The target is alpha-1,2-fucosyltransferase from Escherichia coli.

Target sequence: MVGYFQTEKYFKEFRHELIKEFQPKTKFNSYQNELLNLIKENDTCSLHIRRGDYVSSKIANETHGTCSEKYFERAIDYLMNKGVINNKTLLFIFSDDIKWCRENIFFNNQICFVQGDAYHVELDMLLMSKCKNNIISNSSFSWWAAWLNENKNKTVIAPSKWFKKDIKHDIIPESWVKL

Starting minibinder sequence: MSEREDEFLARHFKRLAKLAKKRGKKGLIVAVVEFYSLPDPSVFEFLSEEELKDIEEIKREAQ

Computed backbone of the complex, before any changes:
């Protein structure tokens, strides 16, 4: 396997263009505006939990694992121990399987399970990018949400193992925390 | 959700790659192509054979 280039280095040069590209082109409904207000008015942390194709697709599952519940527990513990978040922090969960999340994901914090609107997945990316801090999955979608996050004090938690196989890569920026 | 996360990404990266190719922003093209090829193979199911060929040509030229 050929070594991968430092991906963030290429994107830094074009950050403003990329921020423009990923801006949602649809207006928010009243529910989505309330979520934006909660994010603006509170200390928030996004959790992106991807279960779909990685769980059901054998090929995707063999190259891309899923992040376990323990990864998210470790991520929350890390942020708590560093004082980045506290018990009053609102956790915003974004997922392709919100039902599974409601049944299997438990924290002491107040949790907002964000259900995407039809035709508006780009609004989920915007909402994640507006949270103060991010816990991403091994997913390009949440990687971009965290990278586009303009909070200069953000802490981003990313999985230390992005692929099931030990593939050399520079996907995760050096400033992000790998767990 | 009617549009999947990987479909959303593929749509935007196709647009960015086309704009970058047309405007001669080779560094952005390389970054877009490398990002497609690594972290999320489900994104490729939304690319045509012609789009995949274009991406491979851009990768080859960037090396």
């Amino acid at each position: 396997m050929v070594g991968y280039f430092q991906t963030e280095k290429y994107f830094k040069e074009f950050r403003h263009e990329l921020i423009k590209e990923f801006q949602p082109k649809t207006k928010f409904n009243s529910y989505q505006n309330e979520l934006l207000n909660l994010i603006k008015e509170n200390d928030t942390c996004s959790l992106h939990i991807r279960r779909g194709d990685y769980v059901s697709s054998k090929i995707a599952n063999e190259t891309h694992g899923t992040c376990s519940e323990k990864y998210f527990e470790r991520a929350i513990d890390y942020l708590m121990n560093k004082g980045v978040i506290n018990n009053k922090t609102l956790l915003f969960i974004f997922s392709d399987d919100i039902k599974w999340c409601r049944e299997n994901i438990f924290f002491n914090n107040q949790i907002c399970f964000v259900q995407g609107d039809a035709y508006h997945v780009e609004l989920d990316m915007l909402l994640m990018s507006k949270c103060k801090n991010n816990i991403i999955s091994n997913s390009s979608f949440s990687w971009w949400a965290a990278w586009l996050n303009e909070n200069k004090n953000k802490t981003v938690i990313a999985p230390s193992k992005w692929f099931k196989k030990d593939i050399k890569h520079d996907i995760i920026p050096e400033s992000w925390v790998k767990l | 959700m009617s549009e999947r996360e990987d479909e959303f990404l593929a749509r935007h990266f196709k647009r960015l790659a086309k704009l970058a190719k047309k405007r001669g922003k080779k560094g952005l093209i390389v970054a877009v192509v490398e990002f497609y090829s690594l972290p999320d193979p489900s994104v490729f199911e939304f690319l045509s054979e012609e789009e995949l060929k274009d991406i491979e040509e851009i990768k080859r030229e960037a090396q």

Every structure and effect described here is a computed prediction, with no binding measurements behind it.

## Round 1

What does p.His12Ile/p.Pro39Leu do to the starting binder?

Result: Predicted binding is stronger, and this design becomes the parent, on which further mutations are made. In the binder's first helix, Ile12 gives up histidine's hydrogen bond to target Glu21 but stays against Phe22. In its second helix, Leu39 keeps proline's contacts with target His64, Trp162 and Ile171 and adds Ser140. Both new side chains plausibly suit their nonpolar neighbours, though neither can be credited alone.

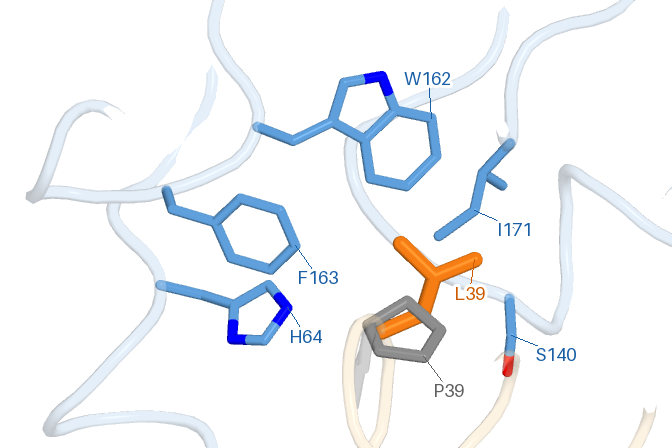
The p.Pro39Leu site, with the old side chain gray, the new one orange and target residues, including His64, Ser140, Trp162 and Ile171, blue. Each close-up shows one of several predicted models, with close polar atoms joined by dashes; a bond that most other predictions lack is treated as absent in the text.

## Round 2

How does p.Leu19Glu/p.Leu28Ile compare with the parent?

Result: Predicted binding is essentially unchanged, so the parent stays. Binder Leu19 only grazes target Glu17 and Glu21, and glutamate there finds no lasting partner. On the second helix, Leu28 rests on target Phe11 and Phe14, whereas isoleucine just brushes Phe14. Binder Leu16 and Ala31 now reach that ring, which may compensate.

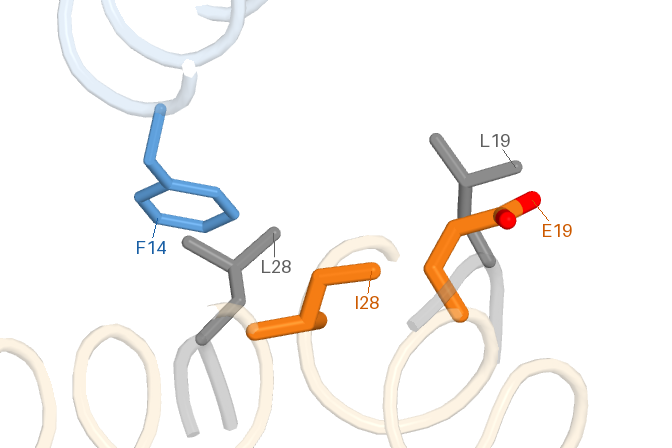
Mutations p.Leu19Glu/p.Leu28Ile near target Phe14, with the old binder overlaid on the new pose.

## Round 3

What follows from p.Phe35Met/p.Asp40Pro, in the second helix and the loop after it?

Result: The design ranks about level with the parent and is not kept. Binder Met35 retains target Phe11, Trp143 and Trp144 but loses Thr7, Ser140 and Ile171. Binder Pro40 trades aspartate's salt bridge to target Arg50 and hydrogen bonds to Ser140 for contact with Tyr54. The contacts do not explain why these losses cost so little.

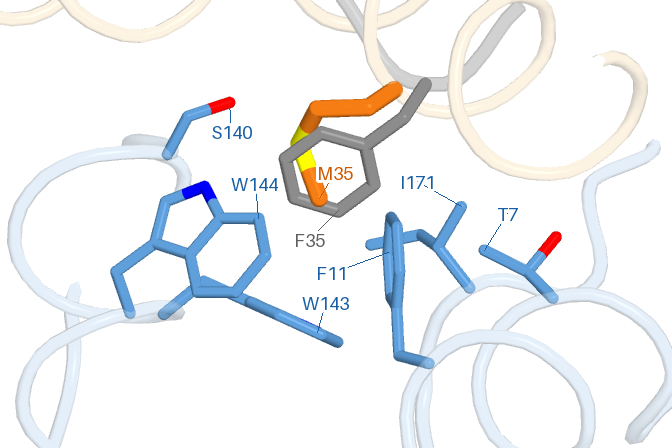
The p.Phe35Met site among target Phe11, Trp143 and Trp144.

## Round 4

How does the binder respond to p.Phe8Tyr/p.Phe35Leu?

Result: Predicted affinity is much higher, making this the new parent. On the first helix, Tyr8 occupies the same site as phenylalanine, against target Phe22, Val121, Glu122, Met125 and Phe141. Binder Leu35 loses target Thr7 but keeps Phe11, Ser140, Trp143, Trp144 and Ile171, while binder Leu39 gains target Ser139 and Trp143. The smaller leucine may let the helix settle into this aromatic patch, but the mutations are not tested separately.

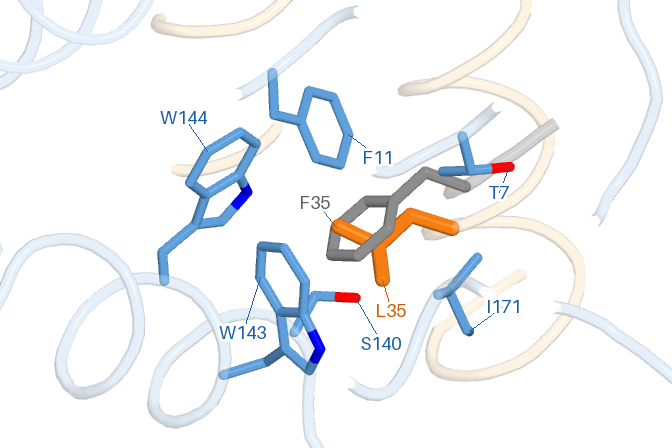
A view of p.Phe35Leu with target Phe11, Trp143, Trp144 and Ile171.

## Round 5

What is the effect of p.Ala31Trp in the second helix?

Result: This is a far poorer predicted binder, and the parent stands. Binder Ala31 sits close against target Thr7, Tyr10 and Phe11. Tryptophan keeps Phe11 and reaches target Trp143, Trp144 and Trp147, but binder Leu35, Leu38 and Leu39 lose target Phe11, Phe163 and Ser139, respectively. The bulky ring probably disturbs the fit along the helix.

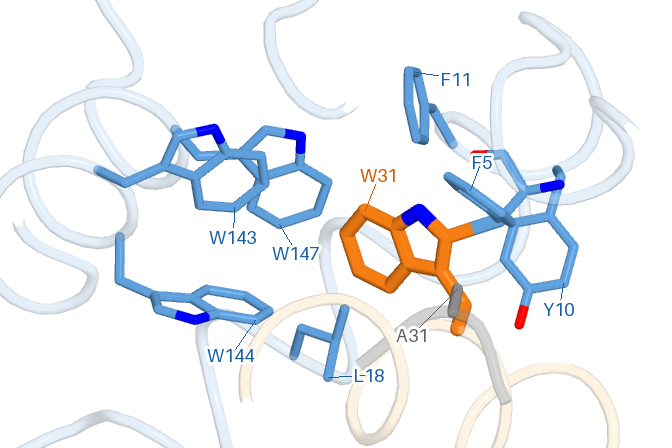
Mutation p.Ala31Trp beside target Tyr10, Phe11, Trp143, Trp144 and Trp147.

## Round 6

Where does p.Leu9Val/p.Glu34Ala rank?

Result: It ranks lower and is dropped. Binder Val9 touches target Ser140 and Phe141 as leucine does, and binder Ala34 meets target Tyr4 and Thr7, where glutamate has no stable contact. However, the binder shifts, and its Leu16 leaves target Leu18 and Glu21. Either shorter side chain could be changing how the helices sit.

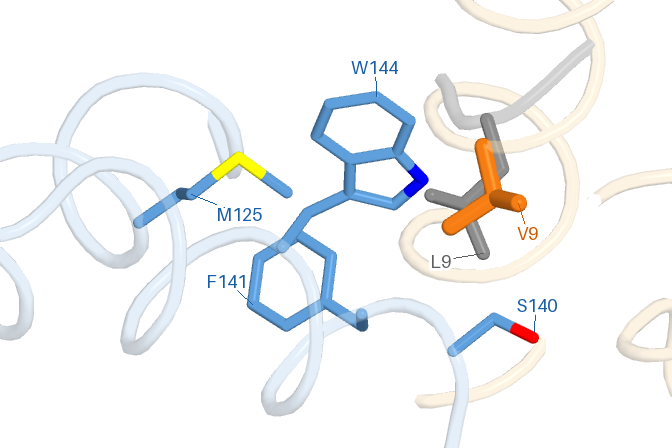
The p.Leu9Val site with target Met125, Ser140, Phe141 and Trp144.

## Round 7

What happens with p.Tyr8Ser?

Result: Predicted binding is much weaker, so the parent keeps Tyr8. Its ring lies among target Phe22, Val121, Glu122, Met125 and Phe141, whereas serine scarcely reaches Val121 and Glu122. A new salt bridge from binder Arg11 to target Glu122 does not make up the difference. Both side chains carry a hydroxyl, suggesting that the ring's bulk is what this largely hydrophobic pocket needs.

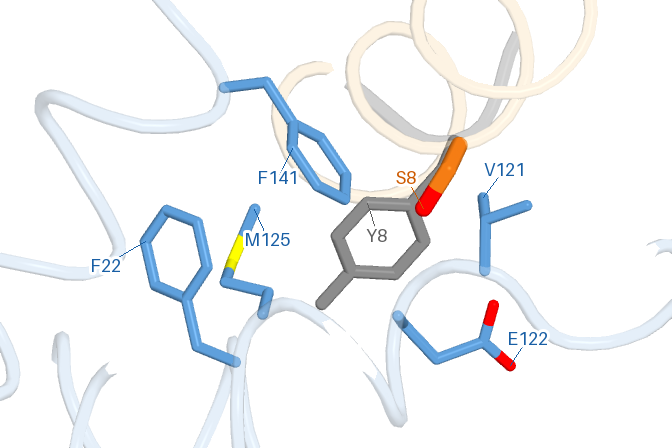
Mutation p.Tyr8Ser amid target Phe22, Val121, Glu122, Met125 and Phe141.

## Round 8

How does p.Leu16Ile/p.Leu28Ser fare?

Result: Predicted affinity is lower, and neither mutation is kept. Binder Ile16 holds on to target Leu18 and exchanges Glu21 for Phe22 and Trp144. Binder Ser28 still touches target Phe14 but loses Phe11. A small polar residue seems a poor cover for these rings, although the altered branching at position 16 may also matter.

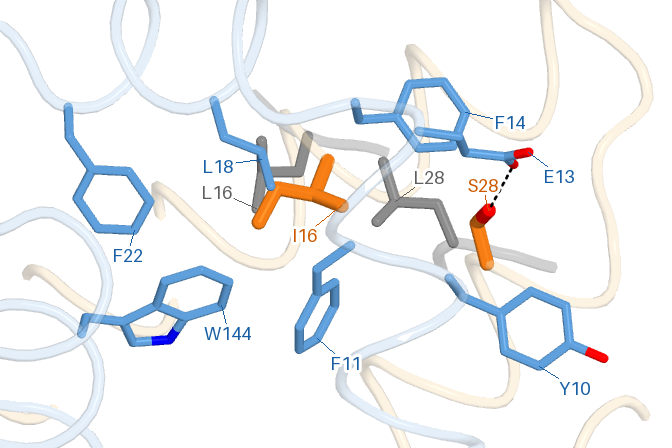
The p.Leu16Ile/p.Leu28Ser pair with target Phe11, Phe14, Leu18, Phe22 and Trp144.

## Round 9

What does p.Leu19Met in the first helix change?

Result: Predicted binding is improved, and this design takes over as parent. Leucine contacts target Glu17, while methionine spans Glu17 and Glu21, perhaps because its longer, flexible chain can lie along their carbon atoms. Binder Arg11 gains a salt bridge to target Glu122, and contact with target Phe22 passes from binder Tyr8 to Leu16.

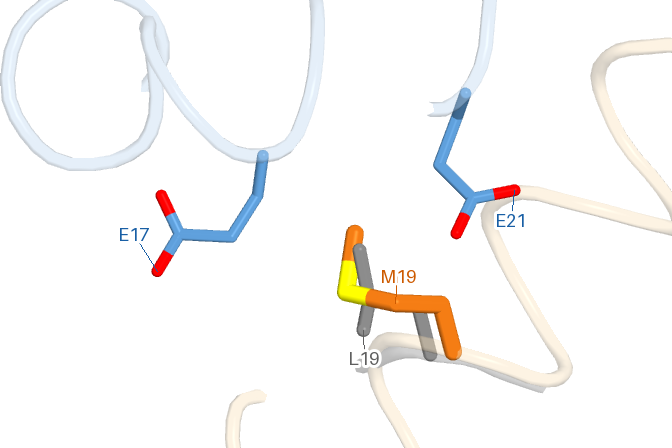
Mutation p.Leu19Met next to target Glu17 and Glu21.

## Round 10

What comes of p.Asp40Glu?

Result: Predicted binding is sharply reduced, and the parent stays. Binder Asp40 nestles against target Ser139 and Ser140, hydrogen bonding to the latter's backbone and side chain. Glutamate keeps the backbone bond and reaches target Arg50 and His64, but loses the side-chain bond. The binder moves, pulling its Leu28 and Val32 off target Phe11. The extra length apparently costs more in fit than the Arg50 salt bridge returns.

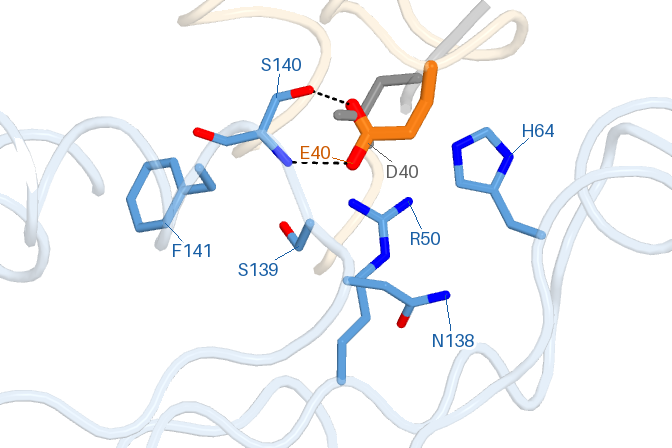
The p.Asp40Glu site with target Arg50, His64, Ser139 and Ser140.

## Round 11

How does p.Lys22Arg/p.Leu35Phe compare?

Result: It ranks far lower and is discarded. Binder position 22 makes no persistent target contact with either side chain. The binder shifts, and its Phe35 touches target Phe22 and Trp144, abandoning leucine's contacts with Phe11, Ser140, Trp143 and Ile171. The larger ring is the likelier cause, though it is not tested alone.

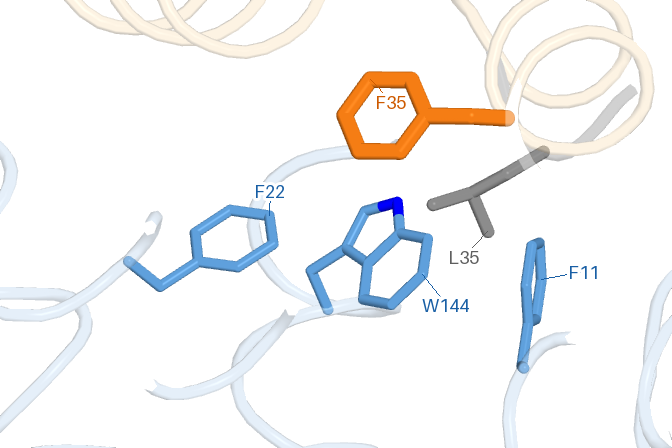
Mutation p.Leu35Phe near target Phe11, Phe22 and Trp144, with the old binder overlaid on the new pose.

## Round 12

What is the outcome of p.Leu16Asn/p.Leu28Tyr?

Result: Predicted affinity is much lower, so both leucines stay. Binder Leu16 covers target Leu18, Glu21 and Phe22, whereas asparagine only skims Leu18 and Glu21. Binder Tyr28 keeps target Phe14 but swaps Phe11 for Leu18. A polar amide on a hydrophobic surface and a bulkier neighbour could each loosen the fit.

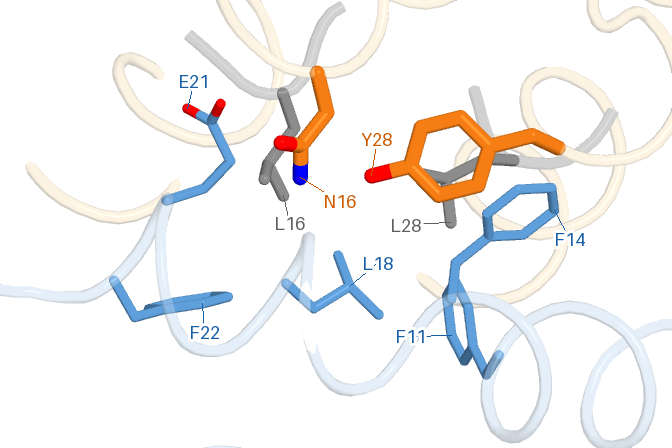
The p.Leu16Asn/p.Leu28Tyr pair beside target Phe11, Phe14, Leu18, Glu21 and Phe22.

## Round 13

What does the combination p.Leu35Phe/p.Asp40Glu produce?

Result: It gives a much poorer predicted binder and is set aside. Binder Phe35 gains target Phe22 but loses Ser140, Trp143 and Ile171. Binder Glu40 preserves the hydrogen bonds to target Ser140 and adds a salt bridge to Arg50. Those polar links are evidently not enough when both side chains grow.

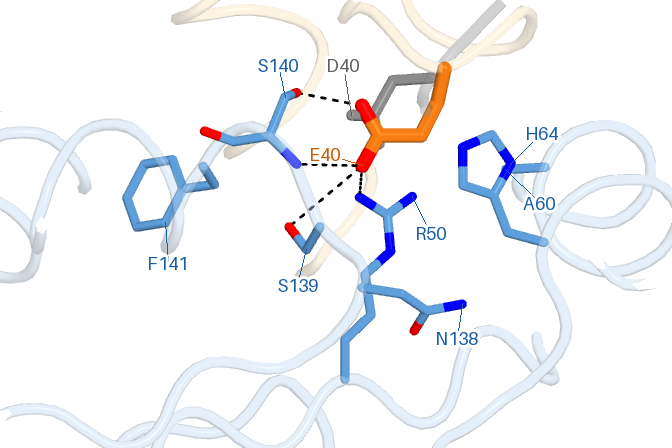
A view of p.Asp40Glu among target Arg50, His64, Ser139 and Ser140.

## Round 14

How does p.Tyr36Ile in the second helix affect the design?

Result: Predicted binding is far weaker, and the parent retains Tyr36. Tyrosine leans on target Ser140, while isoleucine makes no lasting contact. Binder Arg11 also loses its salt bridge to target Glu122, and binder Leu16 leaves target Phe22. So small a direct contact hardly explains the drop; the ring may also help position the binder's helices.

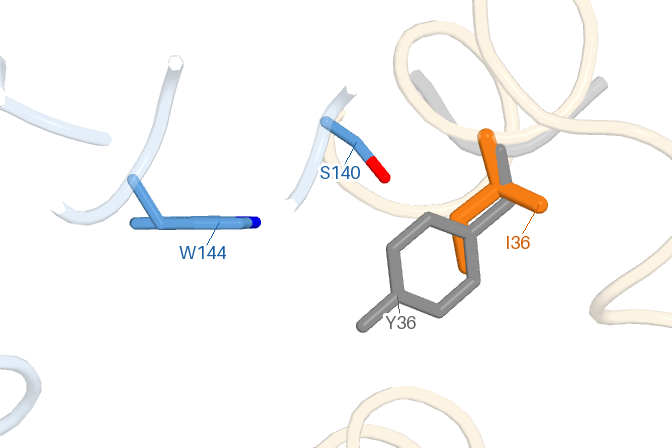
Mutation p.Tyr36Ile near target Ser140 and Trp144.

## Round 15

Where does p.Val30Ala/p.Leu35Phe place against the parent?

Result: The pair ranks far lower and is not adopted. Neither residue at binder position 30 engages the target steadily. Binder Phe35 keeps all of leucine's partners and adds target Thr7, yet binder Ala31 loses target Phe11 and binder Leu16 loses target Phe22. Crowding by the ring is plausible, but the contacts leave the cause unsettled.

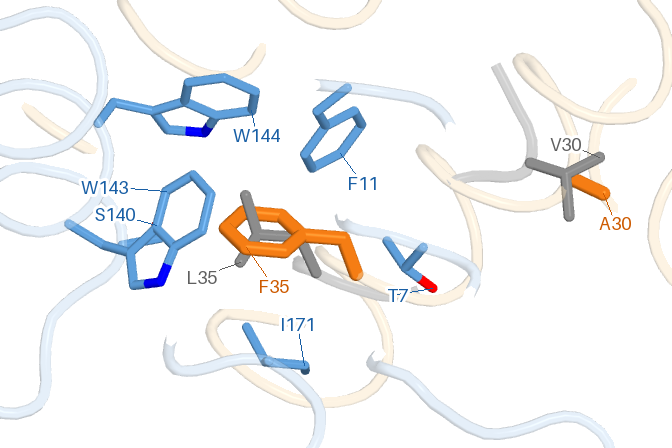
Mutations p.Val30Ala/p.Leu35Phe with target Thr7, Phe11, Trp143 and Trp144.

## Round 16

What happens with p.Leu9Val/p.Asp40Glu?

Result: Predicted binding is reduced, leaving the parent in place. Binder Val9 still meets target Ser140 and Phe141. Binder Glu40 keeps the hydrogen bonds to target Ser140 and gains Arg50 and His64, but loses Ser139. The binder shifts, separating its Leu16 from target Glu21. Why the penalty is milder than for p.Asp40Glu alone is unclear.

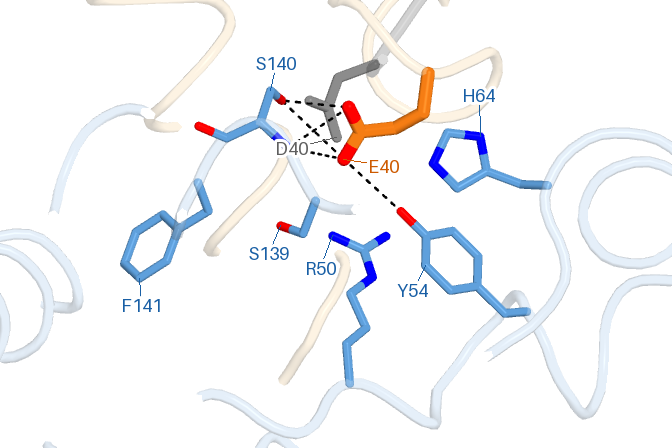
The p.Asp40Glu site beside target Arg50, Tyr54, His64 and Ser140.

## Round 17

How does p.Arg4Met/p.Tyr8Val in the first helix fare?

Result: Predicted affinity is far lower, and the parent stands. Binder Met4 settles against target Ala118 and Val121, where arginine only grazes Val121. Binder Val8 keeps target Val121, Glu122 and Phe141 but no longer reaches Met125. An underfilled pocket would agree with the serine result, though a contribution from Met4 cannot be excluded.

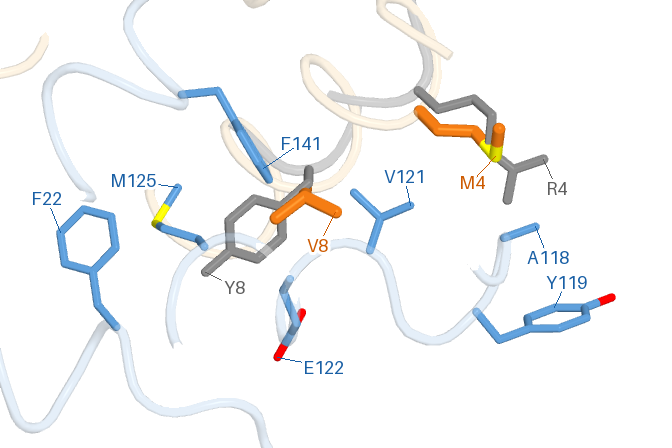
The p.Arg4Met/p.Tyr8Val pair with target Ala118, Val121, Met125 and Phe141.

## Round 18

What is the effect of p.Glu34Lys/p.Leu39Tyr?

Result: Predicted binding is about the same, so the parent is retained. Binder Lys34 replaces glutamate's hydrogen bond to target Thr7 with a salt bridge to Asp170. Binder Tyr39 keeps target Ser139, Trp143 and Trp162 and adds Asn138 and Ser140. Losses elsewhere, including the bridge from binder Arg11 to target Glu122, may offset these gains.

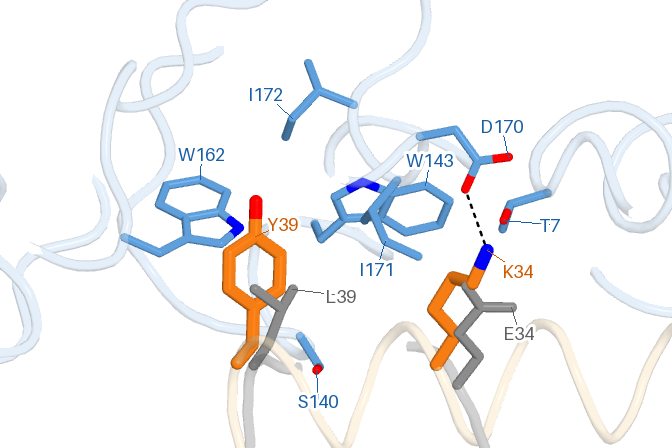
Mutations p.Glu34Lys/p.Leu39Tyr near target Thr7, Trp143, Trp162 and Asp170.

## What the predictions favor

The best design comes from round 9 and carries p.Phe8Tyr/p.His12Ile/p.Leu19Met/p.Phe35Leu/p.Pro39Leu. Its predicted binding is much stronger than the starting binder's, and its interface is modelled with confidence.

Final sequence: MSEREDEYLARIFKRLAKMAKKRGKKGLIVAVVELYSLLDPSVFEFLSEEELKDIEEIKREAQ

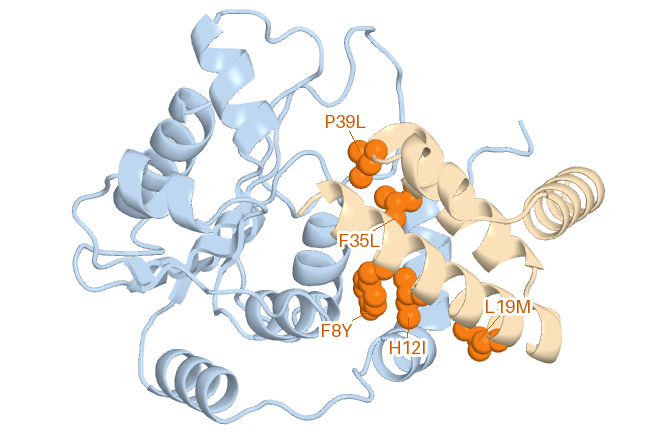
The whole final complex, with the target pale blue, the binder pale orange and side chains that differ from the start as orange spheres.

The predictions favor a closely fitted, mostly hydrophobic face across two binder helices. On the first, position 8 suits an aromatic ring against target Val121, Met125 and Phe141. Binder Leu9, Ile12 and Leu16 extend the nonpolar cover over target Phe141, Phe22 and Leu18, and binder Met19 lies along target Glu17 and Glu21. Binder Arg11, Arg15 and Arg23 pair with target Glu122, Glu21 and Glu17, respectively.

On the binder's second helix, the favored pattern is Leu28 over target Phe11 and Phe14, a small alanine at 31, leucine at 35 against target Phe11, Trp143 and Trp144, and tyrosine at 36. Position 39 suits leucine beside target Trp162, with tyrosine tolerated alongside p.Glu34Lys. In the following loop, Asp40 hydrogen bonds to target Ser140, although proline is tolerated alongside p.Phe35Met in an earlier parent.

Single mutations argue against serine at binder position 8, tryptophan at 31, isoleucine at 36 and glutamate at 40. Paired mutations cast less certain doubt on valine at 8 or 9, polar residues at 16 and 28, and phenylalanine at 35. An added contact or salt bridge appears to be worth little when it unsettles the surrounding fit.